# A nanobody against an MTH865 family protein

The target was an MTH865 family protein from Halorubellus.

Target sequence: MPEDATKWSSVERDREAAERAVRQRLAVVLADVAFPVEDQLAVAAAVDAPHSQRVTVGDRRFTAMELAVRLEPYQDFPYESLDALVDDVVAGLREEELL

Starting nanobody, numbered sequentially along the chain: QVQLVESGGGSVQAGGSLRLSCAASGRTDGIKLMAWFRQAPGKERENVAVIRLKRGTAYYAESVKGRFTISRDNAKNTVYLQMNSLKPEDTAVYYCAALDRLTKYPERPEEYDYWGQGTQVTVSS

Co-folded model of the target and the binder:
């Protein structure tokens, strides 16, 4: 079996594991958001302790507020579901090369 | 997988108006941004306007604010550029562009994956 294919598979699995962890953590952080959600202010109002609550992305830790500010350009409100909102958060993390 | 076709270009006297159209076809379901760019001879391609298709939120280059309006008709997969109070410096080839994701830099042409072939706008004094 080619060794290069094995290395490529390992890198992909690490990225997938990091993404799953982020999605699981965001489900907790965003648990109180009511859908449909119309804008970032409505999200922020529902997040508890946004300046101190943390989200780990790979080896890096961010507050919920730091992520909201950094990822704002990648959000496309309104969102009908948590999954739709989180999909765009993950897409933004990939564009920022954090995932 | 996405084709963009511009139309509506032409020649007009300064102070006049033109309306450009950009029809998208193919896999249009995922498009989130559409934009107009222009390129005058000897100059770099520059952004004119951007629209987010979901809510229709628009952004404009400073040089066209108040004169140009970008709009969309999602049922027809078409965006428009209404150009009023045209000036000779608006003379350029106008290009439609599209992107299937959001970006921090929607004014940068290198962000866009899909482009039309362009339509000439000429404004004479």
């Amino acid at each position: 079996m080619p060794e290069d294919a094995t290395k490529w598979s390992s890198v992909e699995r690490d990225r997938e594991a990091a993404e799953r962890a982020v999605r699981q953590r965001l489900a907790v952080v965003l648990a109180d958001v009511a859908f449909p959600v119309e804008d970032q202010l409505a999200v922020a109002a529902a997040v508890d302790a946004p300046h101190s609550q943390r989200v780990t992305v790979g080896d890096r830790r961010f507050t919920a507020m730091e992520l909201a500010v950094r990822l704002e350009p990648y959000q496309d409100f309104p969102y009908e579901s948590l999954d739709a909102l989180v999909d765009d958060v993950v897409a933004g993390l990939r564009e920022e090369e954090l995932l | 997988q996405v084709q963009l076709v511009e139309s509506g270009g032409g020649s007009v006297q300064a102070g006049g108006s033109l309306r450009l159209s950009c029809a998208a076809s193919g896999r249009t379901d995922g498009i989130k941004l559409m934009a107009w760019f222009r390129q005058a001879p000897g100059k770099e391609r520059e952004n004119v306007a951007v629209i987010r298709l979901k809510r229709g939120t628009a952004y404009y280059a400073e040089s066209v604010k108040g004169r140009f309006t970008i709009s969309r008709d999602n049922a027809k997969n078409t965006v428009y550029l209404q150009m009023n109070s045209l000036k000779p410096e608006d003379t350029a080839v106008y290009y439609c562009a599209a992107l299937d994701r959001l970006t921090k830099y929607p004014e940068r042409p290198e962000e866009y994956d899909y482009w039309g072939q362009g339509t000439q706008v000429t404004v004479s004094s």

All structures and binding outcomes here were computed, not measured.

## CDR3 and the target's helices

The first mutant combined Leu102 to Met with Lys104 to Arg in the binder's CDR3. Leu102 had rested against target Tyr74 and Asp76, while Lys104 touched target Pro73 and Tyr74 and formed a salt bridge with Glu96. The predicted interface was more stable, and this became the running best. Met102 kept leucine's contacts. Arg104 kept the salt bridge and hydrogen-bonded to the backbone of target Arg70, despite their like charges. Binder Lys32 and Lys54 also gained salt bridges to target Asp76. These additions may explain the gain, though neither edit could be credited alone.

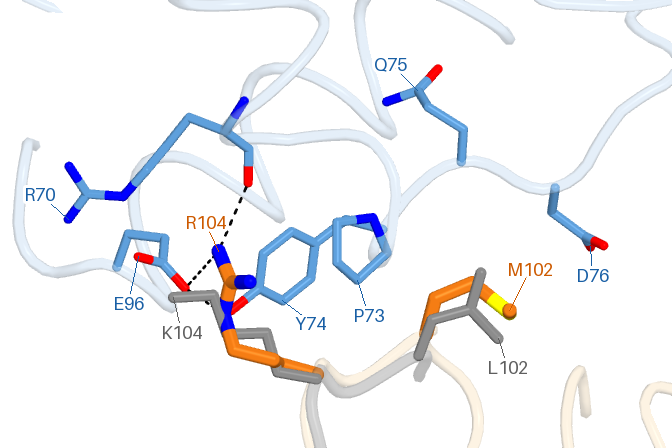
Lys104 to Arg and Leu102 to Met, with old side chains gray, new ones orange, and target residues including Arg70, Tyr74, Asp76 and Glu96 blue. Only one of the repeated predictions is pictured each time, with dashes for its possible hydrogen bonds; the description keeps to bonds found in a majority of the models.

Arg104 to Tyr replaced the side chain linking target Arg70 and Glu96. The complex was predicted to be far looser than with the running best. Tyrosine lay against target Pro73 and Tyr74, but this packing apparently could not replace the salt bridge and backbone hydrogen bond.

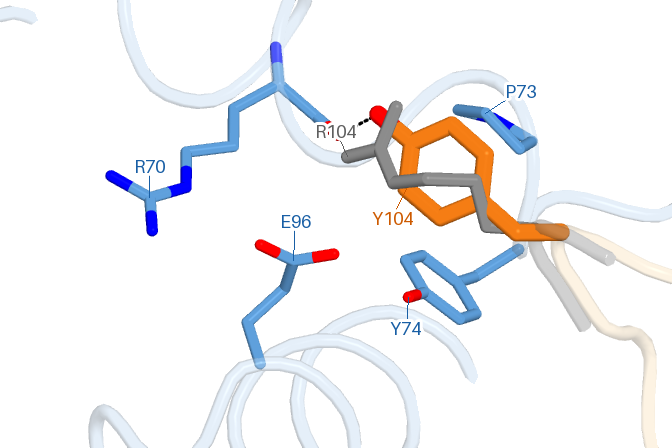
Arg104 to Tyr beside target Arg70, Pro73, Tyr74 and Glu96.

Arg104 to Asp came with Glu111 to Tyr, changing the partner of target Glu96 and a CDR3 acid near target Glu95. Together they sharply reduced predicted binding. No reliable binding arrangement emerged. Aspartate may have repelled Glu96, but its effect could not be separated from the tyrosine's.

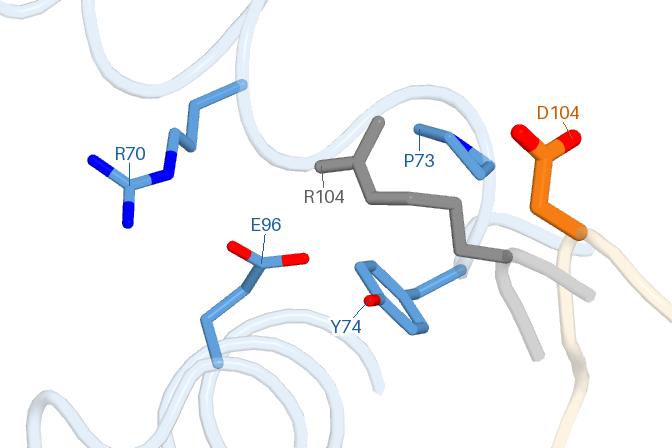
Arg104 to Asp near target Arg70 and Glu96.

## CDR2 and the target's loop

Lys54 to Asp changed a CDR2 residue that formed a salt bridge with target Asp76 and hydrogen-bonded to the backbone at Asp76 and Pro78. The mutant showed much poorer predicted binding. Its placement on the target was uncertain, plausibly because an acid now faced an acid and could not donate hydrogen bonds to backbone oxygens.

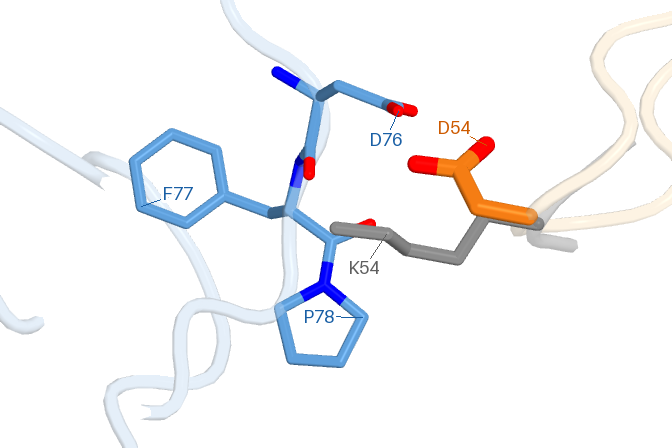
Lys54 to Asp, laid onto the earlier design's pose, by target Asp76, Phe77 and Pro78.

Arg55 to Thr shortened the neighboring side chain, which had bound target Glu38 through a salt bridge and a backbone hydrogen bond. This binder was predicted to grip better and became the running best. Thr55 only grazed target Phe77 and Pro78, while binder Arg52 gained a hydrogen bond to the Phe77 backbone. The smaller residue may have let CDR2 settle more comfortably, though the contacts alone did not explain the gain.

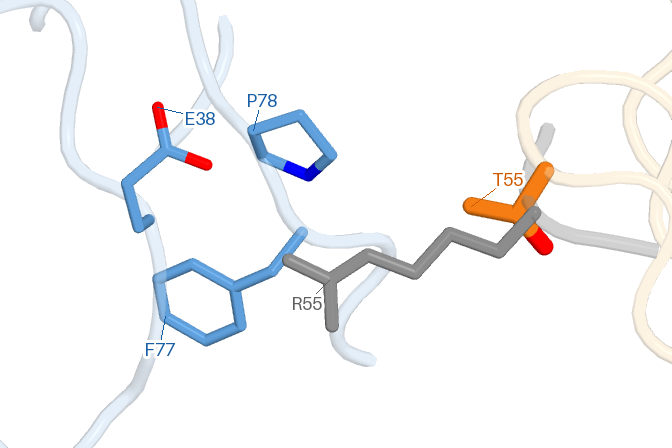
Arg55 to Thr near target Glu38, Phe77 and Pro78.

## CDR3 beside Glu95 and Glu96

Arg101 to Ala trimmed a CDR3 side chain that lay against target Glu95 and paired with its charge. The modelled interface was less stable. Alanine made no lasting contact, suggesting that the arginine's reach and charge had been useful.

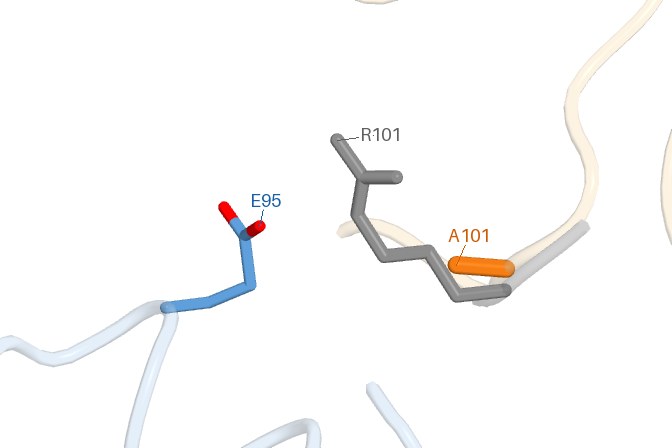
Arg101 to Ala opposite target Glu95.

Met102 to Leu and Arg104 to Lys restored the original CDR3, replacing the residues that met target Tyr74 and Asp76, and Arg70 and Glu96, respectively. The predicted complex was far looser than with the running best. Leucine packed as methionine had and lysine still reached Glu96, but the hydrogen bond to Arg70 vanished, as did binder Arg52's to target Phe77. Charge alone therefore seemed insufficient to explain the value of the Met102 and Arg104 pair.

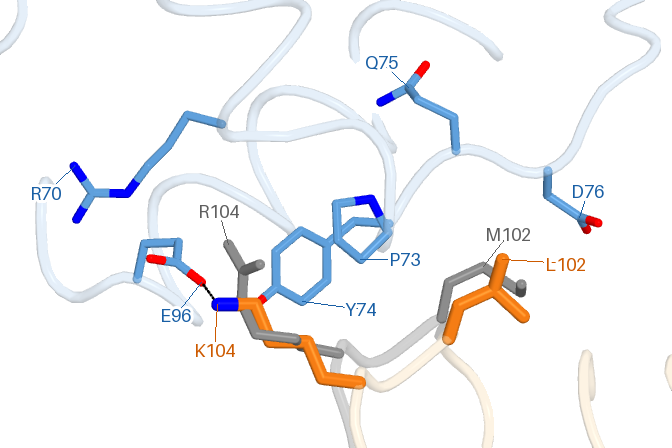
Arg104 to Lys and Met102 to Leu among target Arg70, Tyr74, Asp76 and Glu96.

Arg101 to Leu and Arg104 to Ser removed the partners of target Glu95 and Glu96 together. Predicted binding fell steeply. The binder could not be placed with confidence, perhaps because neither replacement could pair with an acid.

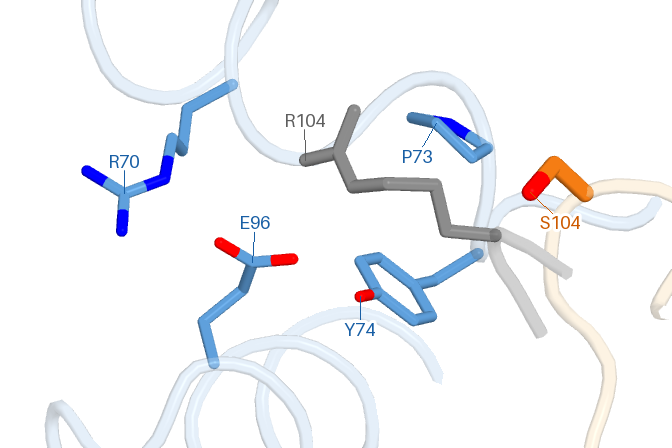
Arg104 to Ser, laid onto the earlier design's pose, near target Arg70 and Glu96.

## The loops around Asp76

Lys32 to Phe altered a CDR1 residue that formed salt bridges with target Asp76 and Asp88. The mutant showed far poorer computed binding. No dependable pose was found; a bulky, uncharged ring was probably a poor match for these carboxylates.

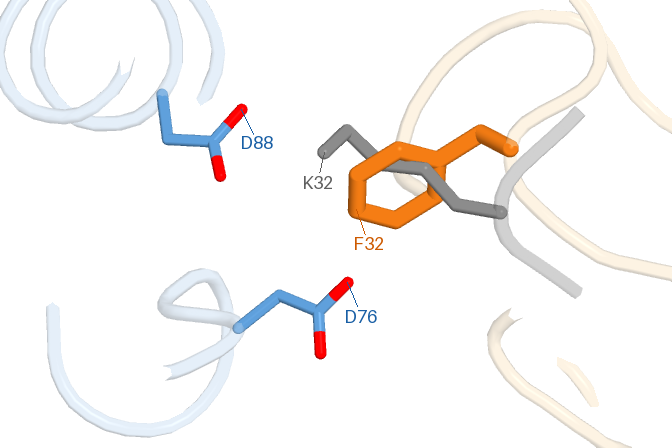
Lys32 to Phe near target Asp76 and Asp88.

Lys54 to Arg kept the positive charge at the binder position that held target Asp76 and the Pro78 backbone. The modelled grip was much worse. Arginine preserved the Asp76 contacts but lost the hydrogen bond to Pro78. This site may suit lysine's compact amino group better than a broad, flat guanidinium, although the contact change was small for so large a drop.

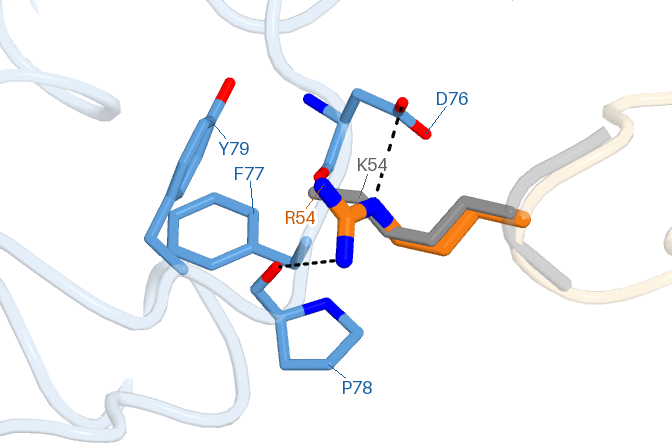
Lys54 to Arg beside target Asp76, Phe77, Pro78 and Tyr79.

Arg52 to Phe was paired with Glu111 to Tyr. Arg52 had engaged target Asp76 and the Phe77 backbone, and Glu111 sat near target Glu95. The predicted interface was far less stable. With no trustworthy pose, the cause remained unclear: either new ring might have been hard to accommodate.

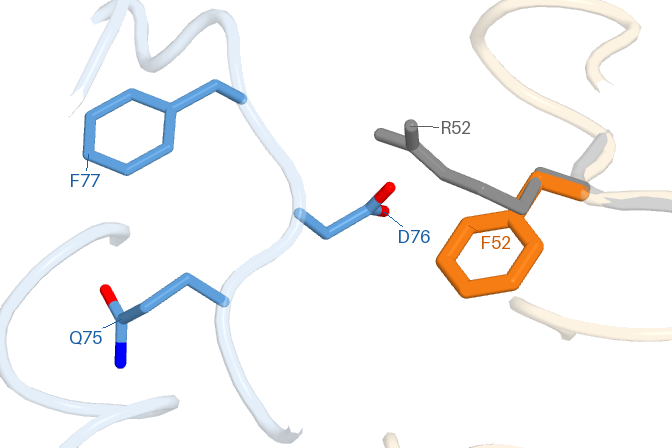
Arg52 to Phe, laid onto the earlier design's pose, by target Gln75, Asp76 and Phe77.

Thr55 to Arg and Arg104 to Asn changed the binder's light touch on target Phe77 and Pro78 and its link to Arg70 and Glu96. The complex was expected to be much looser than with the running best. Arg55 regained target Glu38, but Asn104 only packed against Pro73 and Tyr74, and binder Arg52 lost its hydrogen bond to Phe77. Both edits may have contributed.

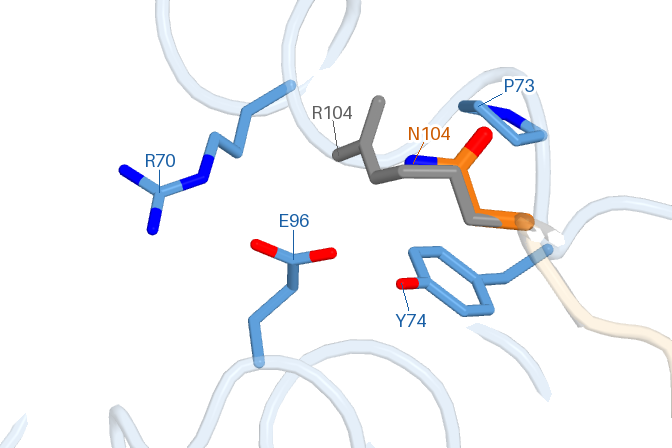
Arg104 to Asn beside target Arg70, Pro73, Tyr74 and Glu96.

Lys54 to Ser shortened the residue bound to target Asp76 and Pro78. This greatly reduced predicted binding. Serine hydrogen-bonded to Asp76, but the salt bridge and backbone bonds were gone, along with binder Arg52's bond to target Phe77. It probably lacked both the reach and the charge required.

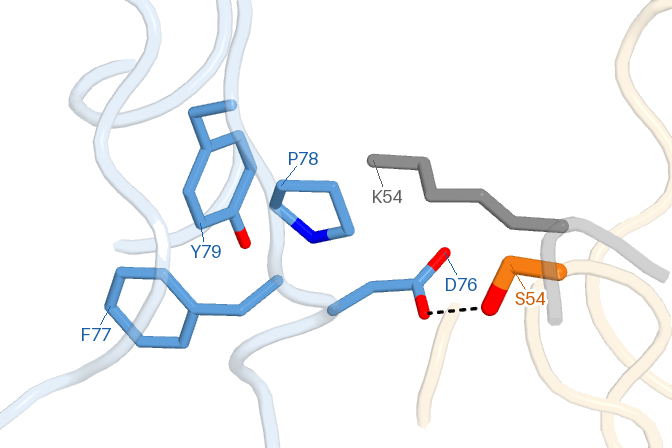
Lys54 to Ser near target Asp76, Phe77 and Pro78.

Lys32 to Tyr and Arg101 to Gly replaced the binder's salt-bridging partners for target Asp76, Asp88 and Glu95. The mutant showed much poorer modelled binding. Its position on the target was unresolved, consistent with the earlier losses when either site was made neutral.

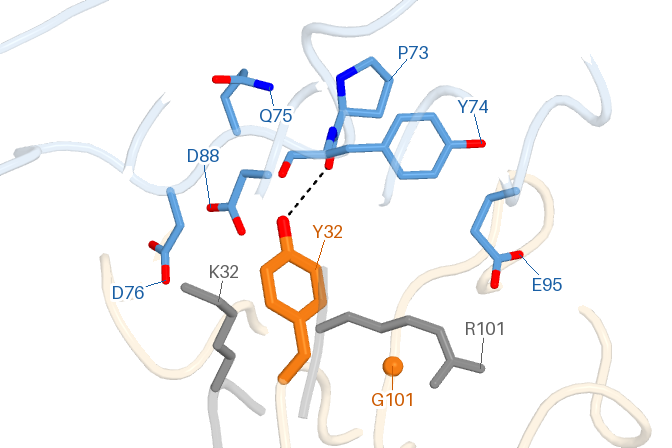
Lys32 to Tyr and Arg101 to Gly, with target Asp76, Asp88 and Glu95.

Lys32 to Arg offered a different basic group to target Asp76 and Asp88, the lysine's partners. The binder was predicted to grip better and became the running best. The salt-bridge partners were unchanged, so the reason was not evident, though guanidinium may span neighboring carboxylates more easily.

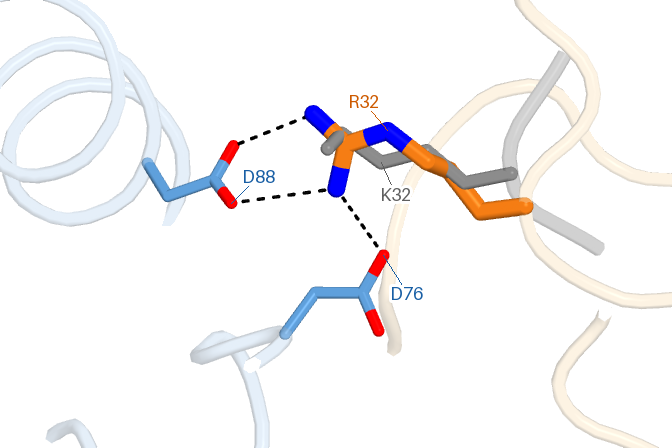
Lys32 to Arg with target Asp76 and Asp88.

Arg52 to Lys exchanged the residue that paired with target Asp76 and bonded to the Phe77 backbone. The predicted interface was about as stable as before, and Arg52 was retained. Lysine held no consistent contact, suggesting that arginine's specific bonds here contributed little.

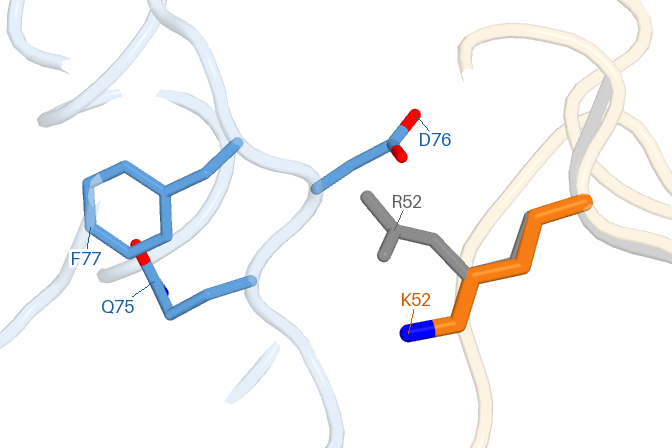
Arg52 to Lys near target Gln75, Asp76 and Phe77.

## The Glu96 and Pro78 contacts

Arg104 to Glu reversed the charge of the binder residue joining target Arg70 and Glu96. The computed complex was far looser than with the running best. Glutamate still touched target Pro73 but lost the backbone bond and sat close to Glu96, likely turning attraction into repulsion. It formed no compensating salt bridge with Arg70.

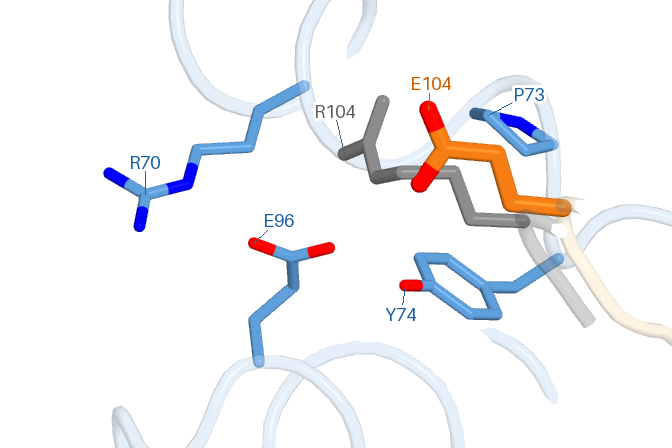
Arg104 to Glu beside target Arg70, Pro73 and Glu96.

Lys54 to Gln and Arg104 to Pro neutralized the binder's partners for target Asp76 and Glu96. Predicted binding dropped sharply. Gln54 hydrogen-bonded to the target backbone from Asp76 to Pro78, and Pro104 rested on Pro73 and Tyr74. The missing salt bridges and lost bond to target Arg70 were plausible causes, though the edits were not tested separately.

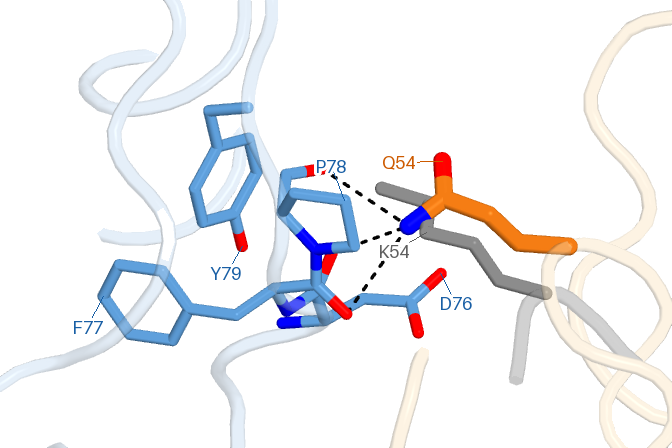
Lys54 to Gln along target Asp76, Phe77, Pro78 and Tyr79.

## What the target wants from a binder

The best design overall carried Lys32 to Arg, Arg55 to Thr, Leu102 to Met and Lys104 to Arg. It had a confidently modelled interface and was predicted to bind far better than the start.

Final sequence: QVQLVESGGGSVQAGGSLRLSCAASGRTDGIRLMAWFRQAPGKERENVAVIRLKTGTAYYAESVKGRFTISRDNAKNTVYLQMNSLKPEDTAVYYCAALDRMTRYPERPEEYDYWGQGTQVTVSS

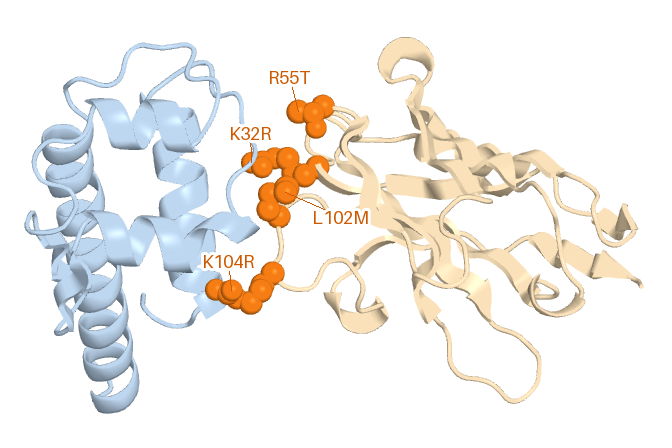
The final complex, with the target pale blue, the binder pale orange and side chains that differ from the start as orange spheres.

The predictions favored well-placed positive charges facing the target's acids: binder Arg32 at Asp76 and Asp88, Lys54 at Asp76 and the adjoining backbone, Arg101 at Glu95, and Arg104 at Glu96 and the Arg70 backbone. Shape mattered too, with arginine preferred at 32 and lysine at 54. Binder Met102 supplied packing against target Tyr74 and Asp76, though its advantage over leucine was never isolated. Position 52 accepted either basic residue, and 55 did better with a small threonine than with an arginine reaching target Glu38.

The predictions argued against acids at binder positions 54 and 104, aromatic rings at 32 and 104, and short neutral residues at 54 and 101. They also cautioned against treating lysine and arginine as interchangeable, or assuming that every extra salt bridge helps.